Mutating a nanobody against Protein ApaG

The target is Protein ApaG from Asticcacaulis: MPYQHTSHGITVSVEVDYVPQEESGHDDRYLWAYHITLINGSDEVVQLKTRHWDIMDGLGRVQVVEGPGVVGEVPILRPGQAYTYSSGCPLPTPSGSMGGYYMFERDDGVALRVKIPDFSLDLPDIRRVLN

The starting nanobody, numbered sequentially along its chain: QVQLVESGGGLVQPRGSLRLSCAASGFTFSIFAMSWYRQAPGKEREMVSTIHSGDGSTNYSDSVKGRFTISRDNAKNTVYLHMNSLKPEDTAVYYCNAEDALRSPWGQGTQVTVSS

Folding the sequences together gives this model.
């Protein structure tokens, strides 16, 4: 089920998948891929400027990550345009959550806070394979 | 742990070429967008190029479009930057980075020096 939220006519959609991986080390034992779609449903040209993530692990520990752009880019969205990117989140626990916001800027310099819907990082349903 | 090791830099004449490599370990390389950044003395680190994990689409800063090509080899956990038609203003330390939700550590970088 995709997670979705609209702020100032800009819609953020998230899809998330668990990524099974070889044991790699100590701090990235569980990995999820997330897929973001940004759609500008407003009448304004906007540019994504920064991201803010609140990342919570299965023990309730919160890590905040901020930075310019997404995947090294600061996309400009004209009315009706979409932008899609994917990335990943490693956690030391088999569950957690992510959420936060992007800061966009309109052509006139007005800053817009655009919510990223909270989404769960869960293991796939592995209810027992009975023998 | 996450480790990024850049290599392939050196001293090159203007209009020359270099290929940079970035060996990645400690994470599932294939799901992350990978980027090259550079930092010249006295300047801020700037994005040079990004290659996406999904469709493999690429993006370049205006200063390098048409001259640089980013590529990746997921089987070798390596991202490359092929640099052609080098100019003195390309002189910098070049870094790769994984574009993940968490802050990936920076590697030590590799020095590219374009002489006149």
């Amino acid at each position: 089920m995709p997670y979705q939220h609209t702020s100032h006519g800009i819609t953020v959609s998230v899809e998330v998948d668990y990524v099974p991986q070889e044991e790699s080390g100590h701090d990235d034992r569980y990995l999820w891929a997330y897929h973001i779609t940004l759609i500008n449903g407003s009448d304004e040209v906007v540019q994504l400027k920064t991201r803010h993530w609140d990342i919570m692990d299965g023990l309730g520990r919160v890590q905040v990550v901020e930075g310019p752009g997404v995947v090294g880019e600061v996309p400009i969205l004209r009315p009706g345009q979409a932008y899609t990117y994917s990335s990943g989140c490693p956690l030391p626990t088999p569950s957690g959550s992510m959420g936060g916001y992007y800061m966009f800027e309109r052509d006139d310099g007005v800053a817009l806070r655009v919510k990223i819907p909270d989404f769960s990082l869960d293991l796939p349903d592995i209810r027992r394979v009975l023998n | 742990q996450v480790q990024l090791v850049e290599s392939g830099g050196g001293l090159v004449q203007p209009r020359g070429s270099l290929r940079l490599s970035c060996a990645a370990s400690g994470f599932t390389f294939s799901i992350f967008a990978m980027s090259w950044y550079r930092q010249a003395p006295g300047k801020e680190r700037e994005m040079v190029s990004t290659i996406h994990s999904g469709d493999g689409s690429t993006n370049y800063s205006d200063s390098v479009k048409g001259r640089f090509t980013i590529s990746r080899d997921n089987a070798k956990n390596t991202v490359y930057l092929h640099m052609n038609s080098l100019k003195p203003e390309d002189t910098a330390v070049y870094y790769c980075n994984a574009e993940d939700a968490l802050r990936s550590p920076w590697g030590q970088g590799t020095q590219v020096t374009v002489s006149s």

All structures and binding changes here come from a computational model's assessment of predicted interfaces, not from measurement.

What does p.Ile31Val/p.Ala101Ile do to the starting nanobody?

Prediction: Predicted affinity increases, and this variant becomes the reference, the design on which further mutations are made and judged. In CDR3, Ala101 touched target Tyr34 and Cys89 and made a backbone hydrogen bond with Gly88. Ile101 gives up that bond but also reaches target Trp53, Ile55 and Met98, a hydrophobic patch suited to a larger aliphatic side chain. In CDR1, Val31 keeps target Val19 and Leu31 and adds target Ala33. Either mutation may contribute.

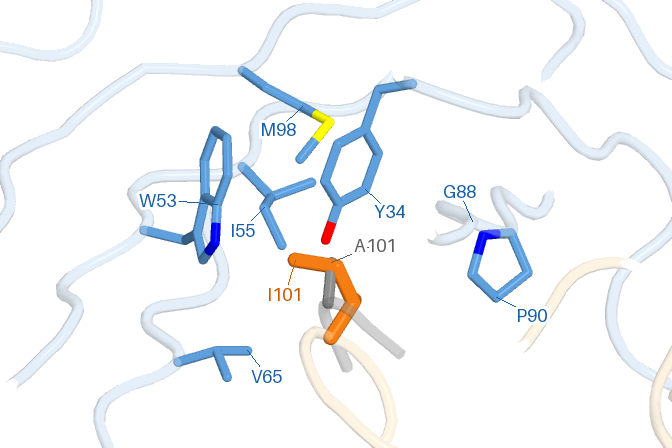
Mutation p.Ala101Ile, old side chain gray and new orange, with target residues including Tyr34, Trp53, Ile55 and Met98 in blue. In every panel, a dashed line is a polar contact in that particular model; the text counts only contacts that most of the models share.

How does p.Phe32Leu/p.Ala33Pro in CDR1 compare?

Prediction: It underperforms the reference in silico. Phe32 lay against target Leu31 and Gly88, whereas the smaller Leu32 reaches only Gly88. Pro33 retains target Val71 and adds Ser86 and Ser87. Lost aromatic packing or proline's backbone constraint may outweigh those additions.

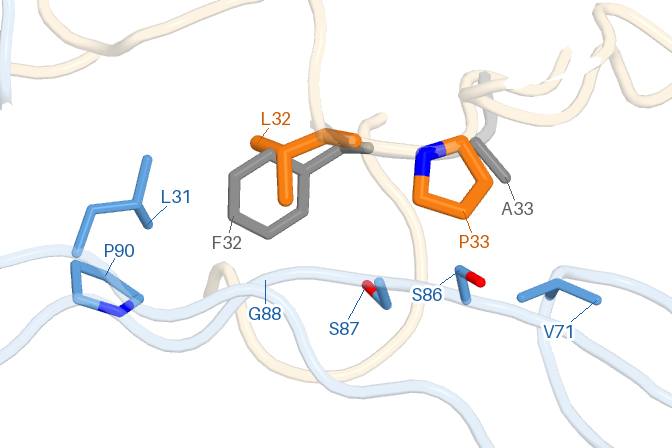
Mutations p.Phe32Leu/p.Ala33Pro with target Leu31, Val71, Ser86, Ser87 and Gly88.

What follows from p.Ala33Glu/p.His52Tyr/p.Glu99Arg/p.Ile101Ala?

Prediction: Predicted affinity decreases sharply. The variant cannot be placed reliably, so only the old contacts offer clues. Binder Ala33 and Glu99 rested on target Val71, His52 in CDR2 hydrogen-bonded to target Glu73, and Ile101 occupied the hydrophobic patch. Disturbing them together probably removes too much support.

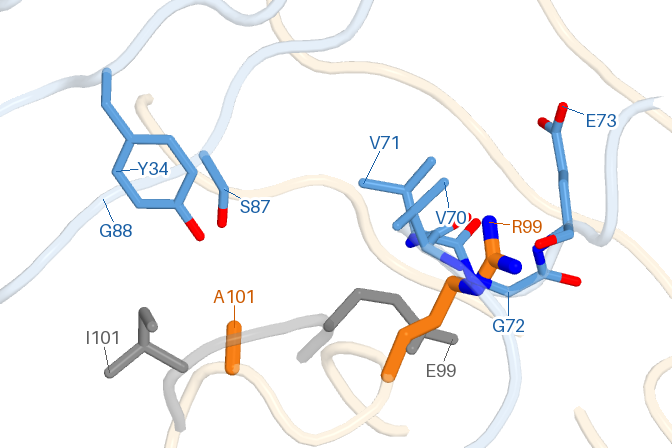
Mutations p.Glu99Arg/p.Ile101Ala overlaid on the reference pose, with target Tyr34, Val71 and Gly72.

How does p.Val31Ile/p.His52Tyr fare?

Prediction: It greatly underperforms in silico, with no dependable bound structure. Val31 had touched target Val19, Leu31 and Ala33, but the starting nanobody accommodated isoleucine here. Suspicion therefore leans toward Tyr52, which may be too long to reproduce histidine's bond to target Glu73.

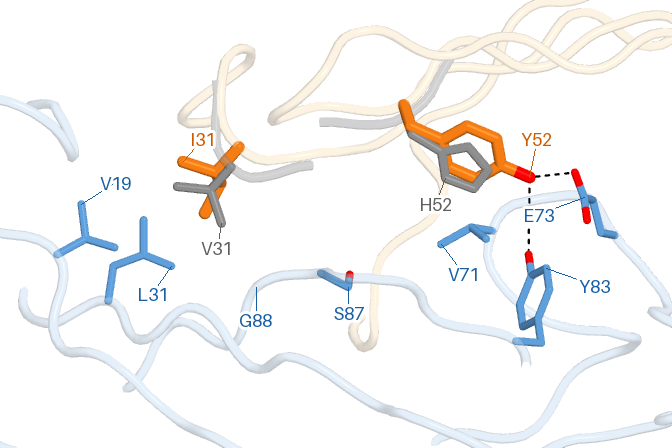
Mutations p.Val31Ile/p.His52Tyr with target Val19, Leu31, Glu73 and Tyr83.

What is the effect of p.Phe27Met/p.Phe32Glu in CDR1?

Prediction: There is a large decrease in predicted affinity, and the binding geometry becomes uncertain. Phe27 only grazed target His26, while Phe32 sat against target Leu31 and Gly88. A charge on that nonpolar surface is a plausible cause, though it is not tested alone.

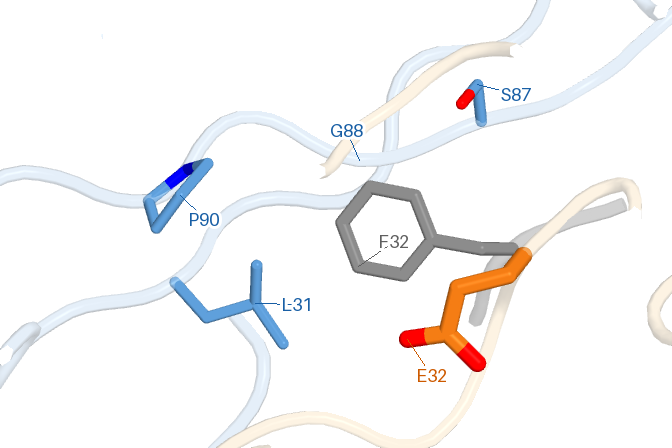
Mutation p.Phe32Glu overlaid on the reference pose, with target Leu31 and Gly88.

What does p.Asn59Ala in CDR2 do?

Prediction: Predicted affinity is essentially unchanged, and the reference keeps Asn59. Both side chains touch target Glu73, suggesting that the amide adds little. New contacts from binder Thr28 to target Glu23 and Ser24, and from framework Met47 to target Gly72, bring no net benefit.

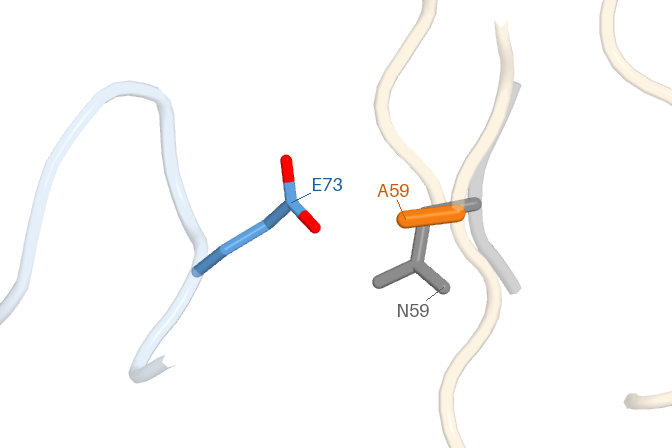
Mutation p.Asn59Ala with target Glu73.

And p.Asn59Ser at the same position?

Prediction: This variant outperforms in silico and becomes the reference. Ser59 stays against target Glu73 and adds a hydrogen bond to it. Pairing a hydroxyl with that carboxylate may explain the gain, since neither asparagine nor alanine made this bond. Binder Met47 and Thr50 also gain packing against target Gly72 and Val71, respectively.

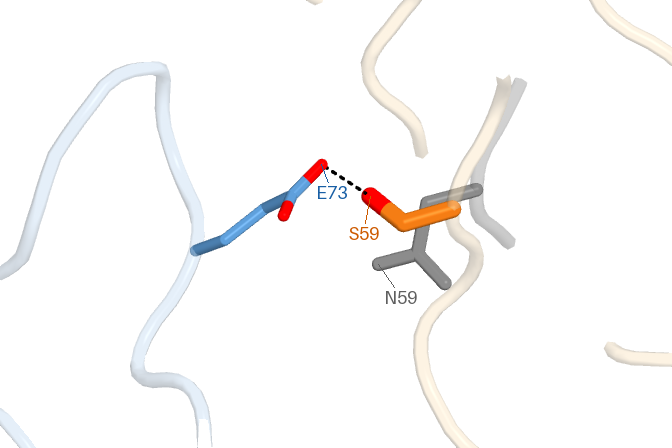
Mutation p.Asn59Ser with target Glu73.

How does the interface respond to p.Thr28Pro/p.Phe32Leu/p.Ser35Lys/p.Glu99Lys?

Prediction: Predicted affinity decreases steeply, and the nanobody shifts on the target. Pro28 loses threonine's hydrogen bond to target Gln21, and Leu32 merely brushes target Ser87 and Gly88. Neither lysine finds a lasting partner, whereas Ser35 and Glu99 lay by target Val71. Long, positive side chains may fit poorly there. Binder Val31 and Ala33 also lose packing.

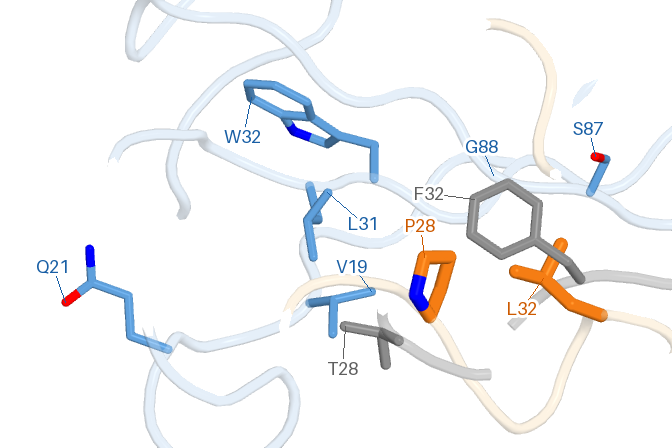
Mutations p.Thr28Pro/p.Phe32Leu with target Gln21, Leu31, Ser87 and Gly88.

What happens with p.Ala33Met/p.His52Phe/p.Ser59Asn/p.Glu99Arg?

Prediction: It underperforms by a wide margin in silico, and its placement is unresolved. His52 and Ser59 both hydrogen-bonded to target Glu73, which phenylalanine's ring cannot do. Met33 and Arg99 may also crowd target Val71, where shorter side chains sat.

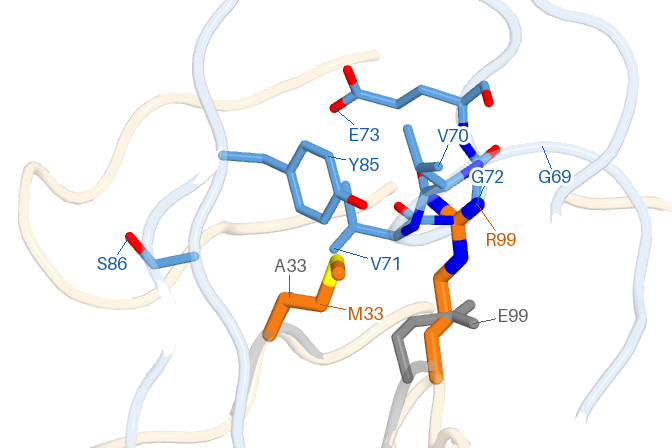
Mutations p.Ala33Met/p.Glu99Arg overlaid on the reference pose, with target Val70, Val71 and Glu73.

Where does p.Thr28Asp/p.Phe32Met/p.Thr50Arg/p.Ser59Ala lead?

Prediction: Predicted affinity decreases greatly, with no trustworthy complex to inspect. Thr28 and Phe32 had touched target Leu31, Thr50 in CDR2 had bonded to the backbone of target Val71, and Ser59 to target Glu73. Arginine may be too bulky to replace Thr50, but the effects cannot be separated.

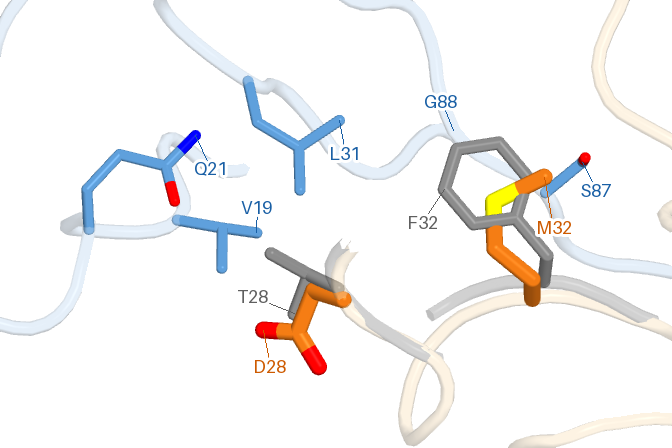
Mutations p.Thr28Asp/p.Phe32Met overlaid on the reference pose, with target Gln21, Leu31 and Gly88.

What comes of p.Phe32Tyr/p.Ser59Ala/p.Asp100Leu/p.Arg103Glu?

Prediction: Predicted affinity increases, and all four mutations enter the reference. Tyr32 keeps target Gly88 and trades Leu31 for Ser87, while Ala59 gives up the bond to target Glu73. In CDR3, Asp100 had contacted target Arg51, Val70 and Val71, and Arg103 had held a like charge near Arg51. Neither replacement touches the target consistently, but binder Glu99 now forms a salt bridge with Arg51, and binder Ser35 bonds to the Val71 backbone. Relieved repulsion and these new bonds may outweigh the losses, though no single mutation can be credited.

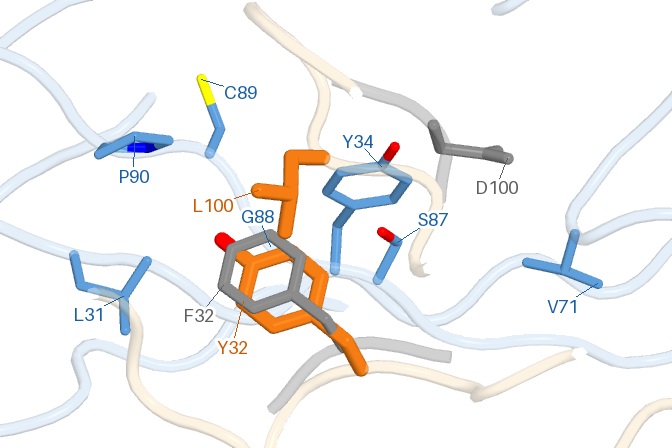
Mutations p.Phe32Tyr/p.Asp100Leu with target Leu31, Val71, Ser87 and Gly88.

How does p.Thr50Lys/p.Glu99Asp measure up?

Prediction: In silico, it falls far below the reference. Lys50 preserves threonine's contacts with target Val71 and adds Gly72. Asp99 keeps its hydrogen bonds but loses the salt bridge to target Arg51 and the packing against Arg51 and Val70. Binder Ser35 loses its bond too. Aspartate is one carbon shorter than glutamate, so reach may matter as well as charge.

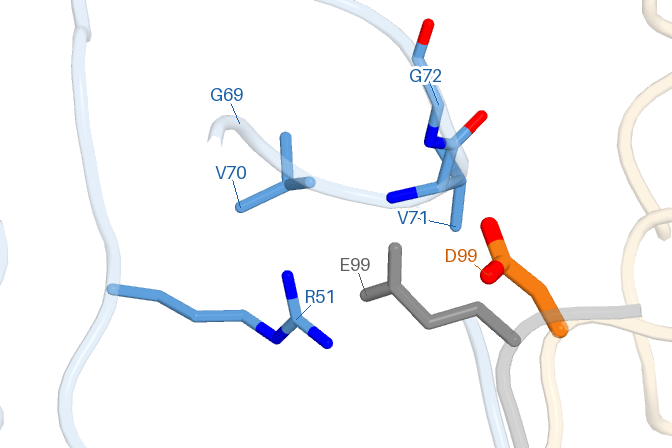
Mutation p.Glu99Asp with target Arg51, Val70 and Val71.

What does the exchange p.Val31Ile/p.Ile101Val produce?

Prediction: A large decrease in predicted affinity results. Ile31 trades target Val19 for Leu31. Val101 keeps target Ile55 and picks up Tyr34 but loses Trp53, Cys89, Pro90 and Met98, suggesting that it underfills the patch. Binder Leu102 gains target Ile55 and Pro90, but the Glu99 salt bridge disappears.

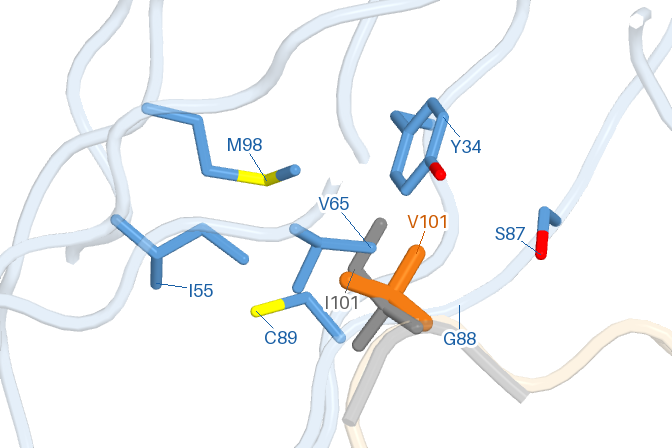
Mutation p.Ile101Val with target Tyr34, Ile55, Cys89 and Met98.

How does p.Thr28Ser/p.Tyr32His/p.Ser35Arg/p.Leu102Ile perform?

Prediction: It underperforms severely in silico and has no well-defined orientation. Thr28 had rested on target Leu31 and Tyr32 on target Ser87 and Gly88, while Leu102 made only glancing contact. Arg35 may not fit where the small serine bonded to the backbone of target Val71.

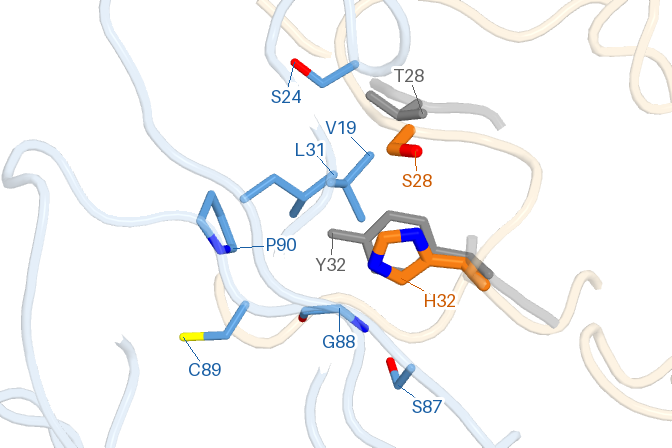
Mutations p.Thr28Ser/p.Tyr32His with target Leu31, Ser87 and Gly88.

What about p.Val31Ile/p.Ser35Phe/p.His52Val/p.Ala59Asn?

Prediction: Predicted affinity decreases markedly, far below the reference, and the new contacts cannot be assigned. Ile31 and Asn59 were accommodated in the starting nanobody. The likelier culprits are Phe35 and Val52, whose side chains cannot replace the hydrogen bonds to target Val71 and Glu73.

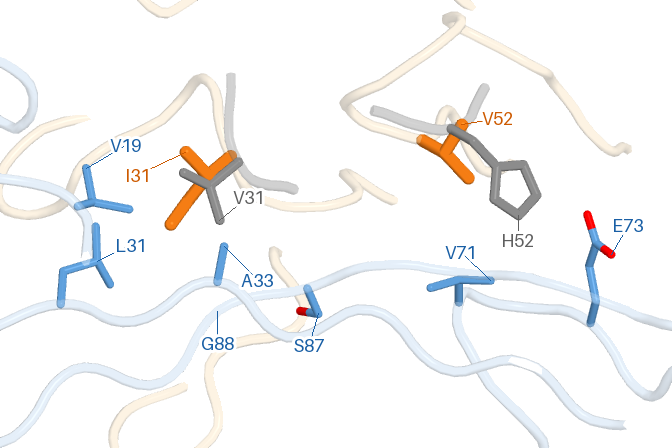
Mutations p.Val31Ile/p.His52Val with target Val19, Leu31, Val71 and Glu73.

What results from p.Val31Ile/p.His52Gln/p.Ile101Pro/p.Glu103Arg?

Prediction: The variant strongly underperforms in silico. Gln52 keeps histidine's contacts with target Glu73 and Tyr85 and adds bonds to Tyr83 and the Thr84 backbone. However, Pro101 leaves the hydrophobic patch and touches only target Gly88, and Ile31 swaps target Val19 and Ala33 for Leu31. Arg103, like the glutamate, has no stable partner. Lost packing, along with the loss of binder Ser35's bond, probably outweighs the polar gains.

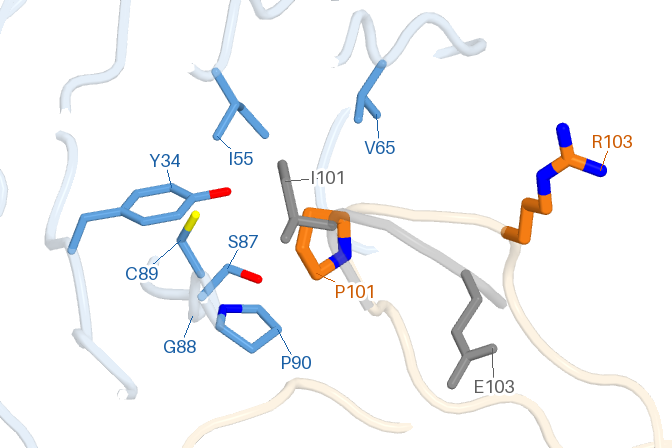
Mutations p.Ile101Pro/p.Glu103Arg with target Tyr34, Ile55, Gly88 and Pro90.

The best design overall carries p.Ile31Val/p.Phe32Tyr/p.Asn59Ala/p.Asp100Leu/p.Ala101Ile/p.Arg103Glu. It far outperforms the starting nanobody in silico, and its interface is predicted with confidence.

Its sequence is: QVQLVESGGGLVQPRGSLRLSCAASGFTFSVYAMSWYRQAPGKEREMVSTIHSGDGSTAYSDSVKGRFTISRDNAKNTVYLHMNSLKPEDTAVYYCNAELILESPWGQGTQVTVSS

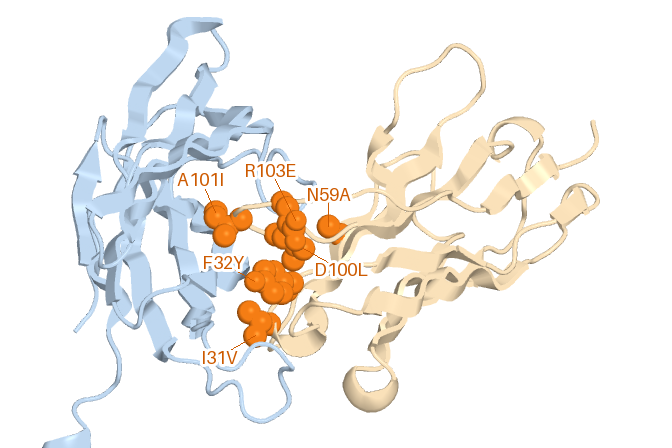
The final complex, target pale blue and nanobody pale orange, with side chains that differ from the start as orange spheres.

Against this target, the predictions favor a sizeable aliphatic side chain at binder position 101, where isoleucine covers target Trp53, Ile55, Cys89, Pro90 and Met98. They favor glutamate at binder position 99, long enough to reach target Arg51, with no positive charge at binder position 103. Around target Val71 they favor small binder residues: Ala33 for packing, and Ser35 and Thr50 for hydrogen bonds to its backbone.

Target Glu73 is well served by binder His52. Serine at binder position 59 helps when tested alone, although the best design has alanine. In CDR1, the favored designs have Val31 and either phenylalanine or tyrosine at position 32.

The predictions argue against bulky or charged residues at binder positions 33, 35 and 50, a hydrophobic residue or tyrosine at 52, a shorter or positive residue at 99, and a smaller residue or proline at 101. Most of these preferences are inferred from mutations made together, so their individual weights remain uncertain.